Editing a nanobody against UPF0235 protein A3I40_04020

The target is UPF0235 protein A3I40_04020, from the Parcubacteria group.

Target sequence: MKISVKVRTGAREEGVEEIDDNSFLVRVKAEPIDDKANKALLRVLARYFQVTPSVIKIIHGRSSKHKLIDVPLDNGQL

Starting nanobody, numbered sequentially along the chain: QVQLVESGGGLVQPGRSLRLSCAASGYTISFGSTAWYRQAPGKQRELVASIRISGSTNYADSVKGRFTISRDNGKNTVYLQMNSLKPEDTAVYYCNVASKVYWGQGTQVTVSS

Structure prediction before any mutation:
Amino acid sequence: MKISVKVRTGAREEGVEEIDDNSFLVRVKAEPIDDKANKALLRVLARYFQVTPSVIKIIHGRSSKHKLIDVPLDNGQL
Amino acid sequence: QVQLVESGGGLVQPGRSLRLSCAASGYTISFGSTAWYRQAPGKQRELVASIRISGSTNYADSVKGRFTISRDNGKNTVYLQMNSLKPEDTAVYYCNVASKVYWGQGTQVTVSS
Repeated sequence: MKISVKVRTGAREEGVEEIDDNSFLVRVKAEPIDDKANKALLRVLARYFQVTPSVIKIIHGRSSKHKLIDVPLDNGQL
Repeated sequence: QVQLVESGGGLVQPGRSLRLSCAASGYTISFGSTAWYRQAPGKQRELVASIRISGSTNYADSVKGRFTISRDNGKNTVYLQMNSLKPEDTAVYYCNVASKVYWGQGTQVTVSS
């Protein structure tokens, strides 16, 4: 599935909040430096979706706080 | 591996109360939003209630003032307190995490005279 993500760096607590259908606000503690923030983002999304970080791909916006991301997941168990 | 186990459903008379529980394993409920959905026979699954990581809550209009979502992060469990139950609340109730990705098997709630 493809998701839109807004990244908030320097957060006190890490987490994922759905803003709208397939649109997320992701809080990371990491600094707003691209590589560190992106690594933290992938780790936080991997924890939220329960996948390994390496299967999550940043499609667009690697250097932007607004990103398009691919997560290789199906619909739920129903 | 994420597992969600709903419990607390049953058959009750109109006006009575039930409390549903959703015990999560392989997922930390404080890390994201958790929701209750329901599906009546012949109807689409609908959102009933959700609780965000901040603790803020949202409810379907049909249940506002009657249902309360809550969580116990120490027990990794989400609850739905259902008061003043009506026949139209009859459905299978599902716990959901990770934005519609992971679901429990559901618990039946039947409200009948």

Every structure and binding outcome here is a computed prediction, and none has been measured.

1. The first candidate makes the edit Y102L in CDR3. In the starting design, our initial reference, Tyr102 hydrogen-bonds to the backbone of the target's Phe49 and packs against its Gln50. As a variant of the reference, Y102L is predicted to be a far weaker binder and is dropped. It has no reliable pose from which to read new contacts. Leucine lacks both the hydroxyl and the flat ring of tyrosine, so it probably cannot hold on to this partly polar spot.

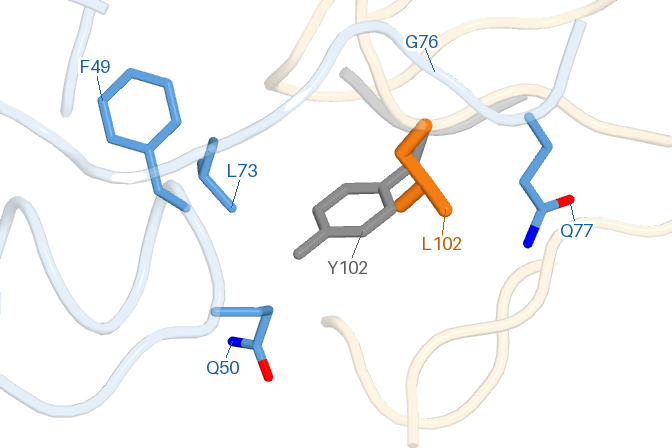
Y102L laid onto the reference pose near the target's Phe49, Gln50 and Leu73, with the old side chain in gray, the new one in orange and target residues in blue. Dashes in these pictures mark polar contacts in a single prediction; the text goes by what most predictions agree on, which may be fewer bonds.

2. Next come A98F and S99Q, neighbors in CDR3. Ala98 rests on the target's Phe49. Ser99 hydrogen-bonds to the target's Glu18 and Tyr48, makes a further bond to Tyr48 through its backbone, and packs against Phe24. Predicted binding goes down sharply with this pair, and the reference stays. No convincing complex emerges. Both edits put a much bigger side chain where a small one sat close to the target, so crowding is a plausible cause, though either edit could be responsible.

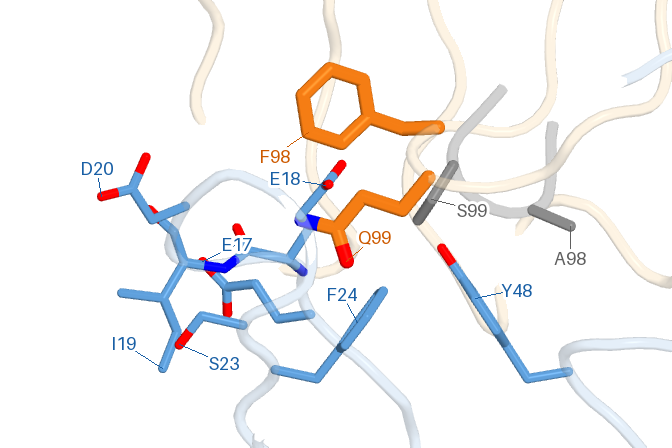
S99Q and A98F laid onto the reference pose, with the target's Glu18, Phe24 and Tyr48 among the residues drawn.

3. This candidate combines I53V in CDR2 with Y102W in CDR3. Ile53 lies against Gly15 on a target strand, while Tyr102 engages the target's Phe49 and Gln50. Our model estimates that the pair greatly diminishes binding, so neither edit is kept. The placement is too uncertain to assign contacts. Valine is only a small trim, whereas tryptophan adds bulk and removes the hydroxyl that reaches the target's backbone. That makes Y102W the likelier culprit, although it is not tested alone.

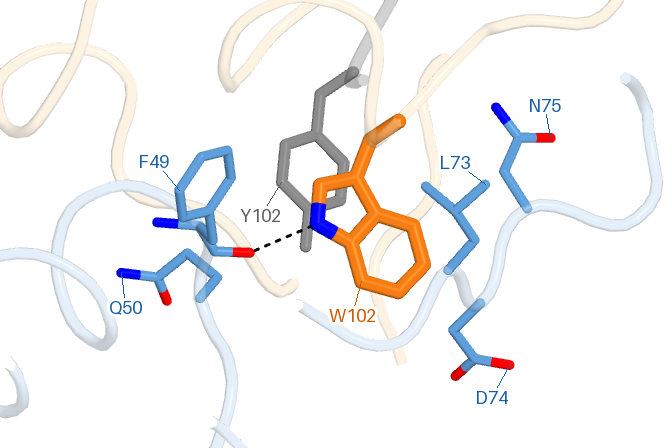
Y102W beside the target's Phe49, Gln50 and Leu73.

4. Here F31G in CDR1 joins Y102F. Phe31 leans on Arg47 in a target helix, and Tyr102 bonds to the backbone of Phe49 in that helix. Relative to the reference, this candidate is expected to bind far more weakly, and it is set aside. It has no dependable pose. Phenylalanine keeps the ring at 102 but loses the hydroxyl, which fits the idea that the hydrogen bond matters. However, glycine removes the whole side chain at 31, and that could also explain the loss.

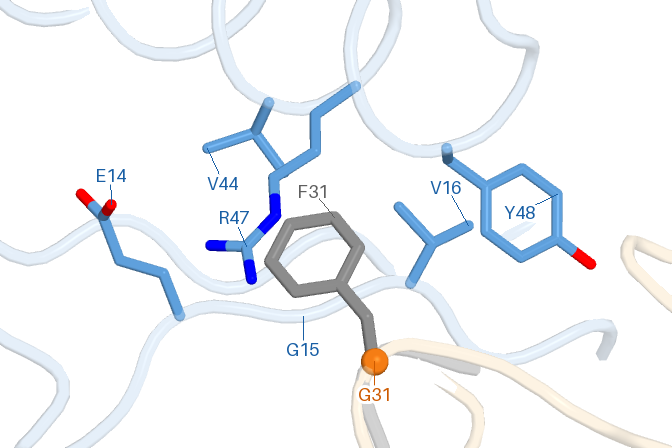
F31G laid onto the reference pose, near the target's Val16, Val44, Arg47 and Tyr48.

5. The edit G26N adds a polar side chain in CDR1, where Gly26 only grazes the target's Gln50. Predicted binding stays about where it was, and the reference is unchanged. Asn26 makes the same glancing contact, while the binder's Val101 loses its packing against the target's Leu73. Position 26 seems to lie at the rim of the interface, where a new side chain finds little to do.

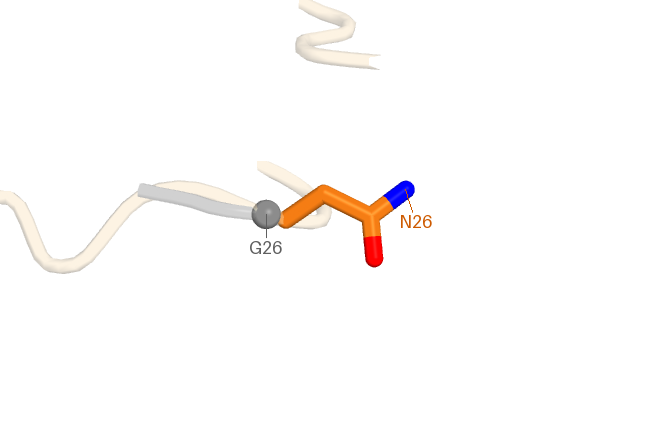
G26N, with no target residue close enough to be drawn.

6. This candidate pairs F31I with S99A. Phe31 packs against the target's Arg47, and the Ser99 hydroxyl bonds to the target's Glu18 and Tyr48. The model estimates that these edits boost binding, and the candidate becomes the reference. Ile31 packs against both Arg47 and Tyr48, and its backbone now hydrogen-bonds to the backbone of the target's Val16. Ala99 gives up the hydroxyl's bonds but keeps the backbone bond to Tyr48 and the packing on Phe24. The binder's Tyr27 and Ala98 also gain contact with Tyr48, and its Tyr102 with Phe49, while its Lys100 loses a backbone bond to the target's Gly76. Smaller, nonpolar side chains may let the loops settle closer to the helix, but the credit belongs to the pair.

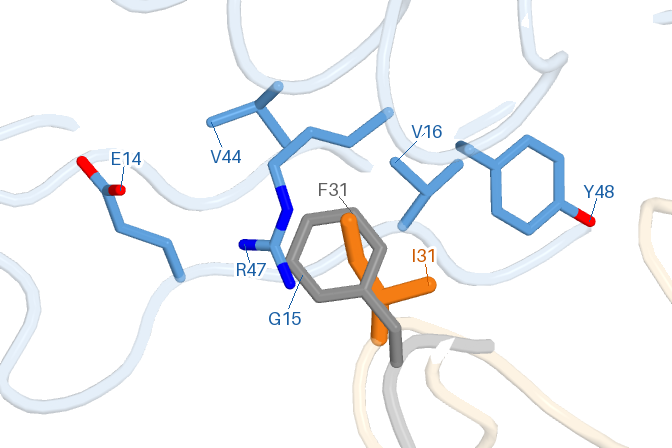
F31I among the target's Val16, Val44, Arg47 and Tyr48.

7. I53G removes a side chain from CDR2. In the current reference, Ile53 packs against the target's Gly15 and Glu17, and its backbone hydrogen-bonds to Glu17. As a variant of that design, I53G is predicted to be a stronger binder and takes over as the reference. Gly53 makes no lasting contact, but the binder's neighboring Arg52 now packs against Glu17. The contacts explain this gain only in part. Perhaps a bulky hydrophobic group suits this acidic strand poorly, or glycine lets the loop position Arg52 better.

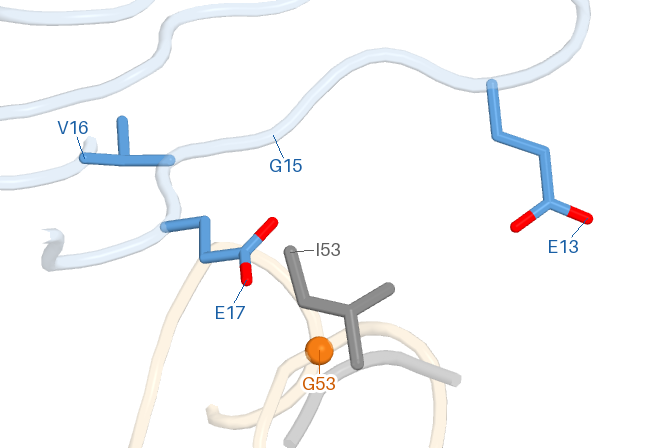
I53G next to the target's Glu13, Gly15, Val16 and Glu17.

8. T28E introduces a negative charge in CDR1, where Thr28 just brushes the target's Arg47. Computed binding goes up, and the edit is carried forward. Glu28 forms a salt bridge with Arg47, and no other contact changes are seen. Glutamate is longer than threonine and opposite in charge to arginine, so it likely turns a near miss into a useful interaction.

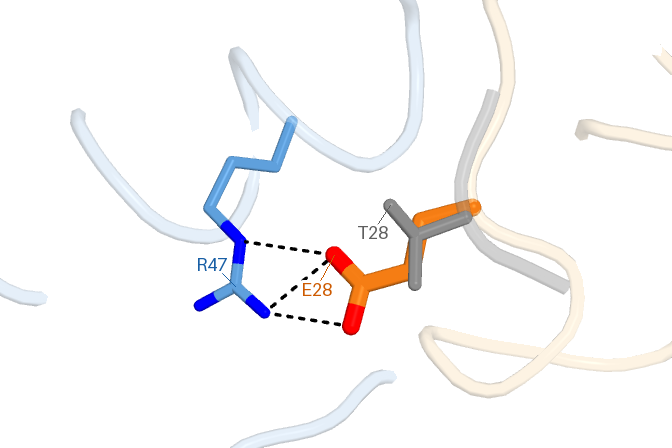
T28E and the target's Arg47.

9. The next edits are T34V in CDR1 and K100R in CDR3. Thr34 has no consistent contact with the target, while Lys100 now forms a salt bridge with Asp21 in a target loop. Our model estimates that the pair improves binding, making this the new reference. Val34 still sits clear of the target, and Arg100 pairs with the target's Glu18 instead of Asp21. The binder's Tyr27 gains a hydrogen bond to the backbone of the target's Tyr48 and packs against Gln50. Arginine's broad charged tip may suit Glu18, or valine may steady CDR1 from within. The two effects cannot be separated here.

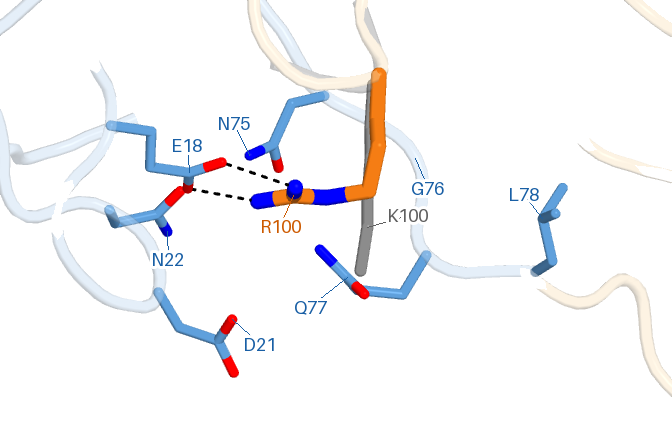
K100R with the target's Glu18, Asp21, Asn22 and nearby loop residues.

10. A99I enlarges Ala99, which packs against the target's Phe24 and bonds to Tyr48 through its backbone. Compared with the reference, it is predicted to be a weaker binder, so alanine stays. Ile99 keeps those contacts and also presses against the target's Glu18 and Asp21. The binder's Ser33 gains hydrogen bonds to Glu18, but Arg100 loses its salt bridge there. The added contacts do not pay off, probably because a branched hydrocarbon crowds the acidic side chains and disrupts the charge pairing.

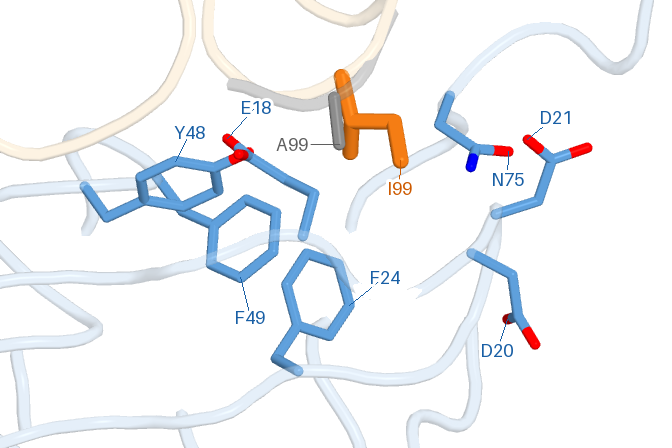
A99I near the target's Glu18, Asp21, Phe24 and Tyr48.

11. This candidate carries I31L and A98G. Ile31 packs against the target's Arg47 and Tyr48 and shares a backbone bond with Val16, while Ala98 rests on the target's Tyr48 and Phe49. Predicted binding falls steeply, and both edits are discarded. Leu31 keeps the contacts that isoleucine made, but Gly98 hardly reaches either aromatic ring. This points to the missing methyl group at 98, and perhaps a looser CDR3, though a contribution from leucine cannot be excluded.

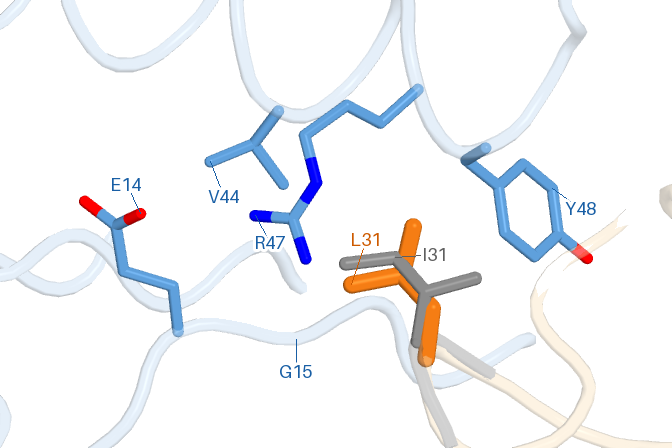
I31L beside the target's Val44, Arg47 and Tyr48.

12. A99D puts a carboxylate in place of the Ala99 methyl that rests on the target's Phe24. The model estimates that this severely diminishes binding, and the reference holds. No trustworthy pose is found. Aspartate would probably be partly buried against an aromatic ring and repelled by the target's nearby Glu18. Together with the glutamine and isoleucine candidates, this suggests a site that prefers something small and uncharged.

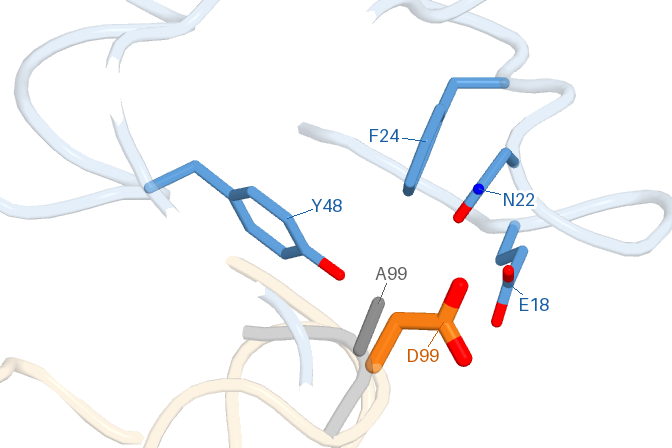
A99D laid onto the reference pose, with the target's Glu18, Asn22, Phe24 and Tyr48.

13. R100N and V101R together move a positive charge one step along CDR3. Arg100 forms a salt bridge with the target's Glu18, and Val101 nestles against the target's Phe49, Leu73 and Asn75. This variant is expected to be a much weaker binder than the reference and is not kept. Asn100 has no stable contact, and Arg101 only skims Phe49 and Leu73. The binder's Ala98 and Tyr102 lose their hold on Phe49, while its Ser33 and Ser54 gain hydrogen bonds to the target's Glu18 and Glu17, respectively. A long, charged side chain on a hydrophobic patch may pry CDR3 away, but the lost salt bridge could matter too.

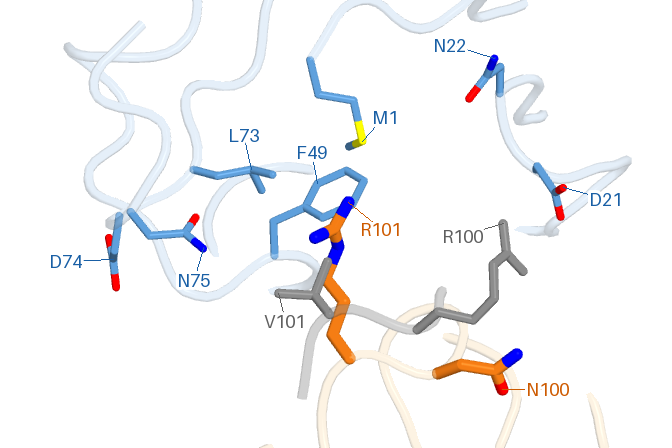
V101R and R100N near the target's Met1, Asp21, Phe49, Leu73 and Asn75.

14. Y27N changes the CDR1 tyrosine that hydrogen-bonds to the backbone of the target's Tyr48 and packs against Gln50. Computed binding goes down by a wide margin, so Tyr27 remains. The candidate cannot be placed on the target with confidence. Asparagine can form hydrogen bonds, but it is probably too short to reach the same backbone, and it has no ring to lay against Gln50.

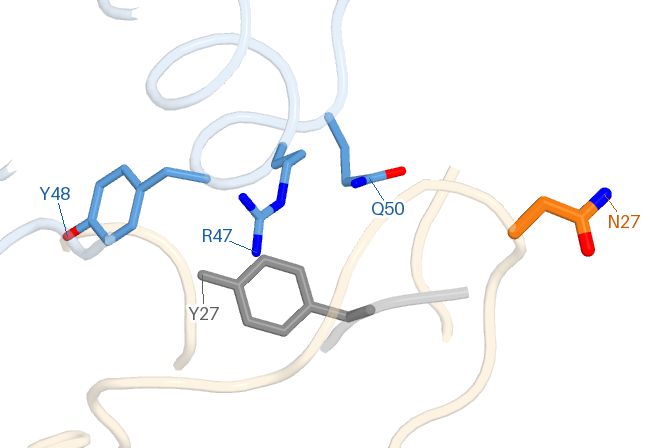
Y27N laid onto the reference pose, beside the target's Arg47, Tyr48 and Gln50.

15. Here G26M accompanies R52Y. Gly26 lightly touches the target's Gln50, and Arg52 both packs against the target's Glu17 and forms a salt bridge with it. Our model estimates that the pair leaves binding essentially unchanged, and the reference stays. Met26 makes only the same faint contact. Tyr52 keeps the packing without the salt bridge, and the binder's Tyr27 picks up contact with the target's Tyr48. The charge at 52 therefore looks dispensable, unless the other changes offset its loss.

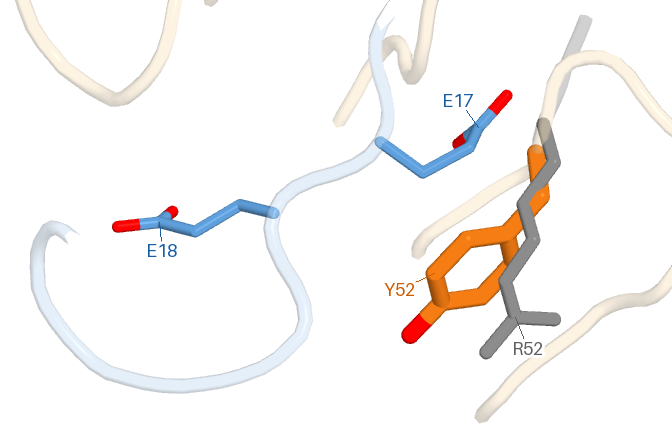
R52Y with the target's Glu17 and Glu18.

16. R52K swaps one positive side chain for another at the CDR2 position that packs against, and pairs with, the target's Glu17. As a variant of the reference, it is predicted to bind about equally well and is not adopted. Lys52 still packs against Glu17 but forms no salt bridge. Since this edit stands alone, it strengthens the inference that the bridge adds little, perhaps because it is exposed to water.

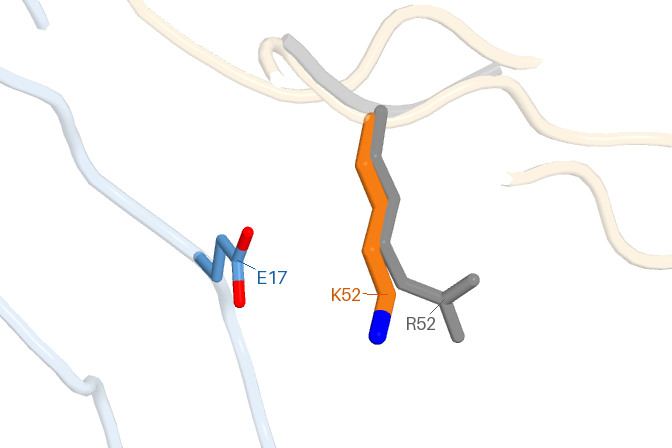
R52K and the target's Glu17.

The best design overall is candidate 9, which carries T28E, F31I, T34V, I53G, S99A and K100R. It is predicted to bind far better than the starting nanobody, with a confidently modelled interface.

Final sequence: QVQLVESGGGLVQPGRSLRLSCAASGYEISIGSVAWYRQAPGKQRELVASIRGSGSTNYADSVKGRFTISRDNGKNTVYLQMNSLKPEDTAVYYCNVAARVYWGQGTQVTVSS

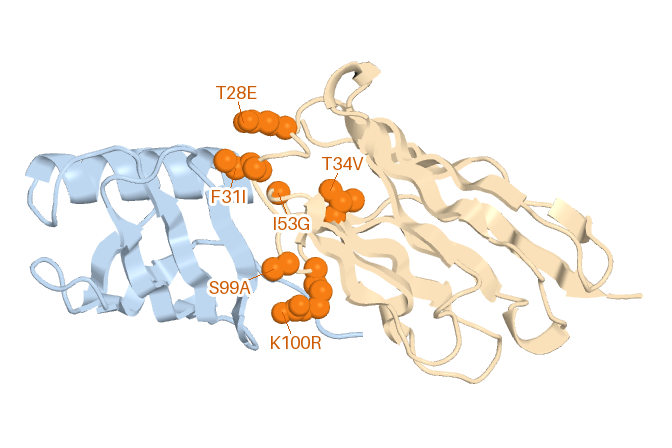
The final complex, with the target in pale blue, the binder in pale orange and the side chains that differ from the start as orange spheres.

The predictions favor a binder that grips the target's Arg47 to Gln50 stretch with both CDR1 and CDR3. Tyrosines at binder positions 27 and 102 bond to the target's backbone and pack against Gln50, and every candidate that replaces either fares far worse. Compact nonpolar residues complete the core: Ile31 against the target's Arg47 and Tyr48, Ala98 against Tyr48 and Phe49, Ala99 against Phe24, and Val101 against Phe49 and Leu73.

Around that core, the predictions favor glutamate at binder position 28 to meet the target's Arg47, and glycine at 53. Arg100, facing the target's Glu18, is favored as part of a pair with Val34. Positions 26 and 52 tolerate the changes tried without a predicted gain. The clearest things to avoid are bulk or negative charge at 99 and loss of either tyrosine. Less certainly, because those edits come in pairs, the predictions also argue against growing or shrinking Ala98 and against putting a charge at 101.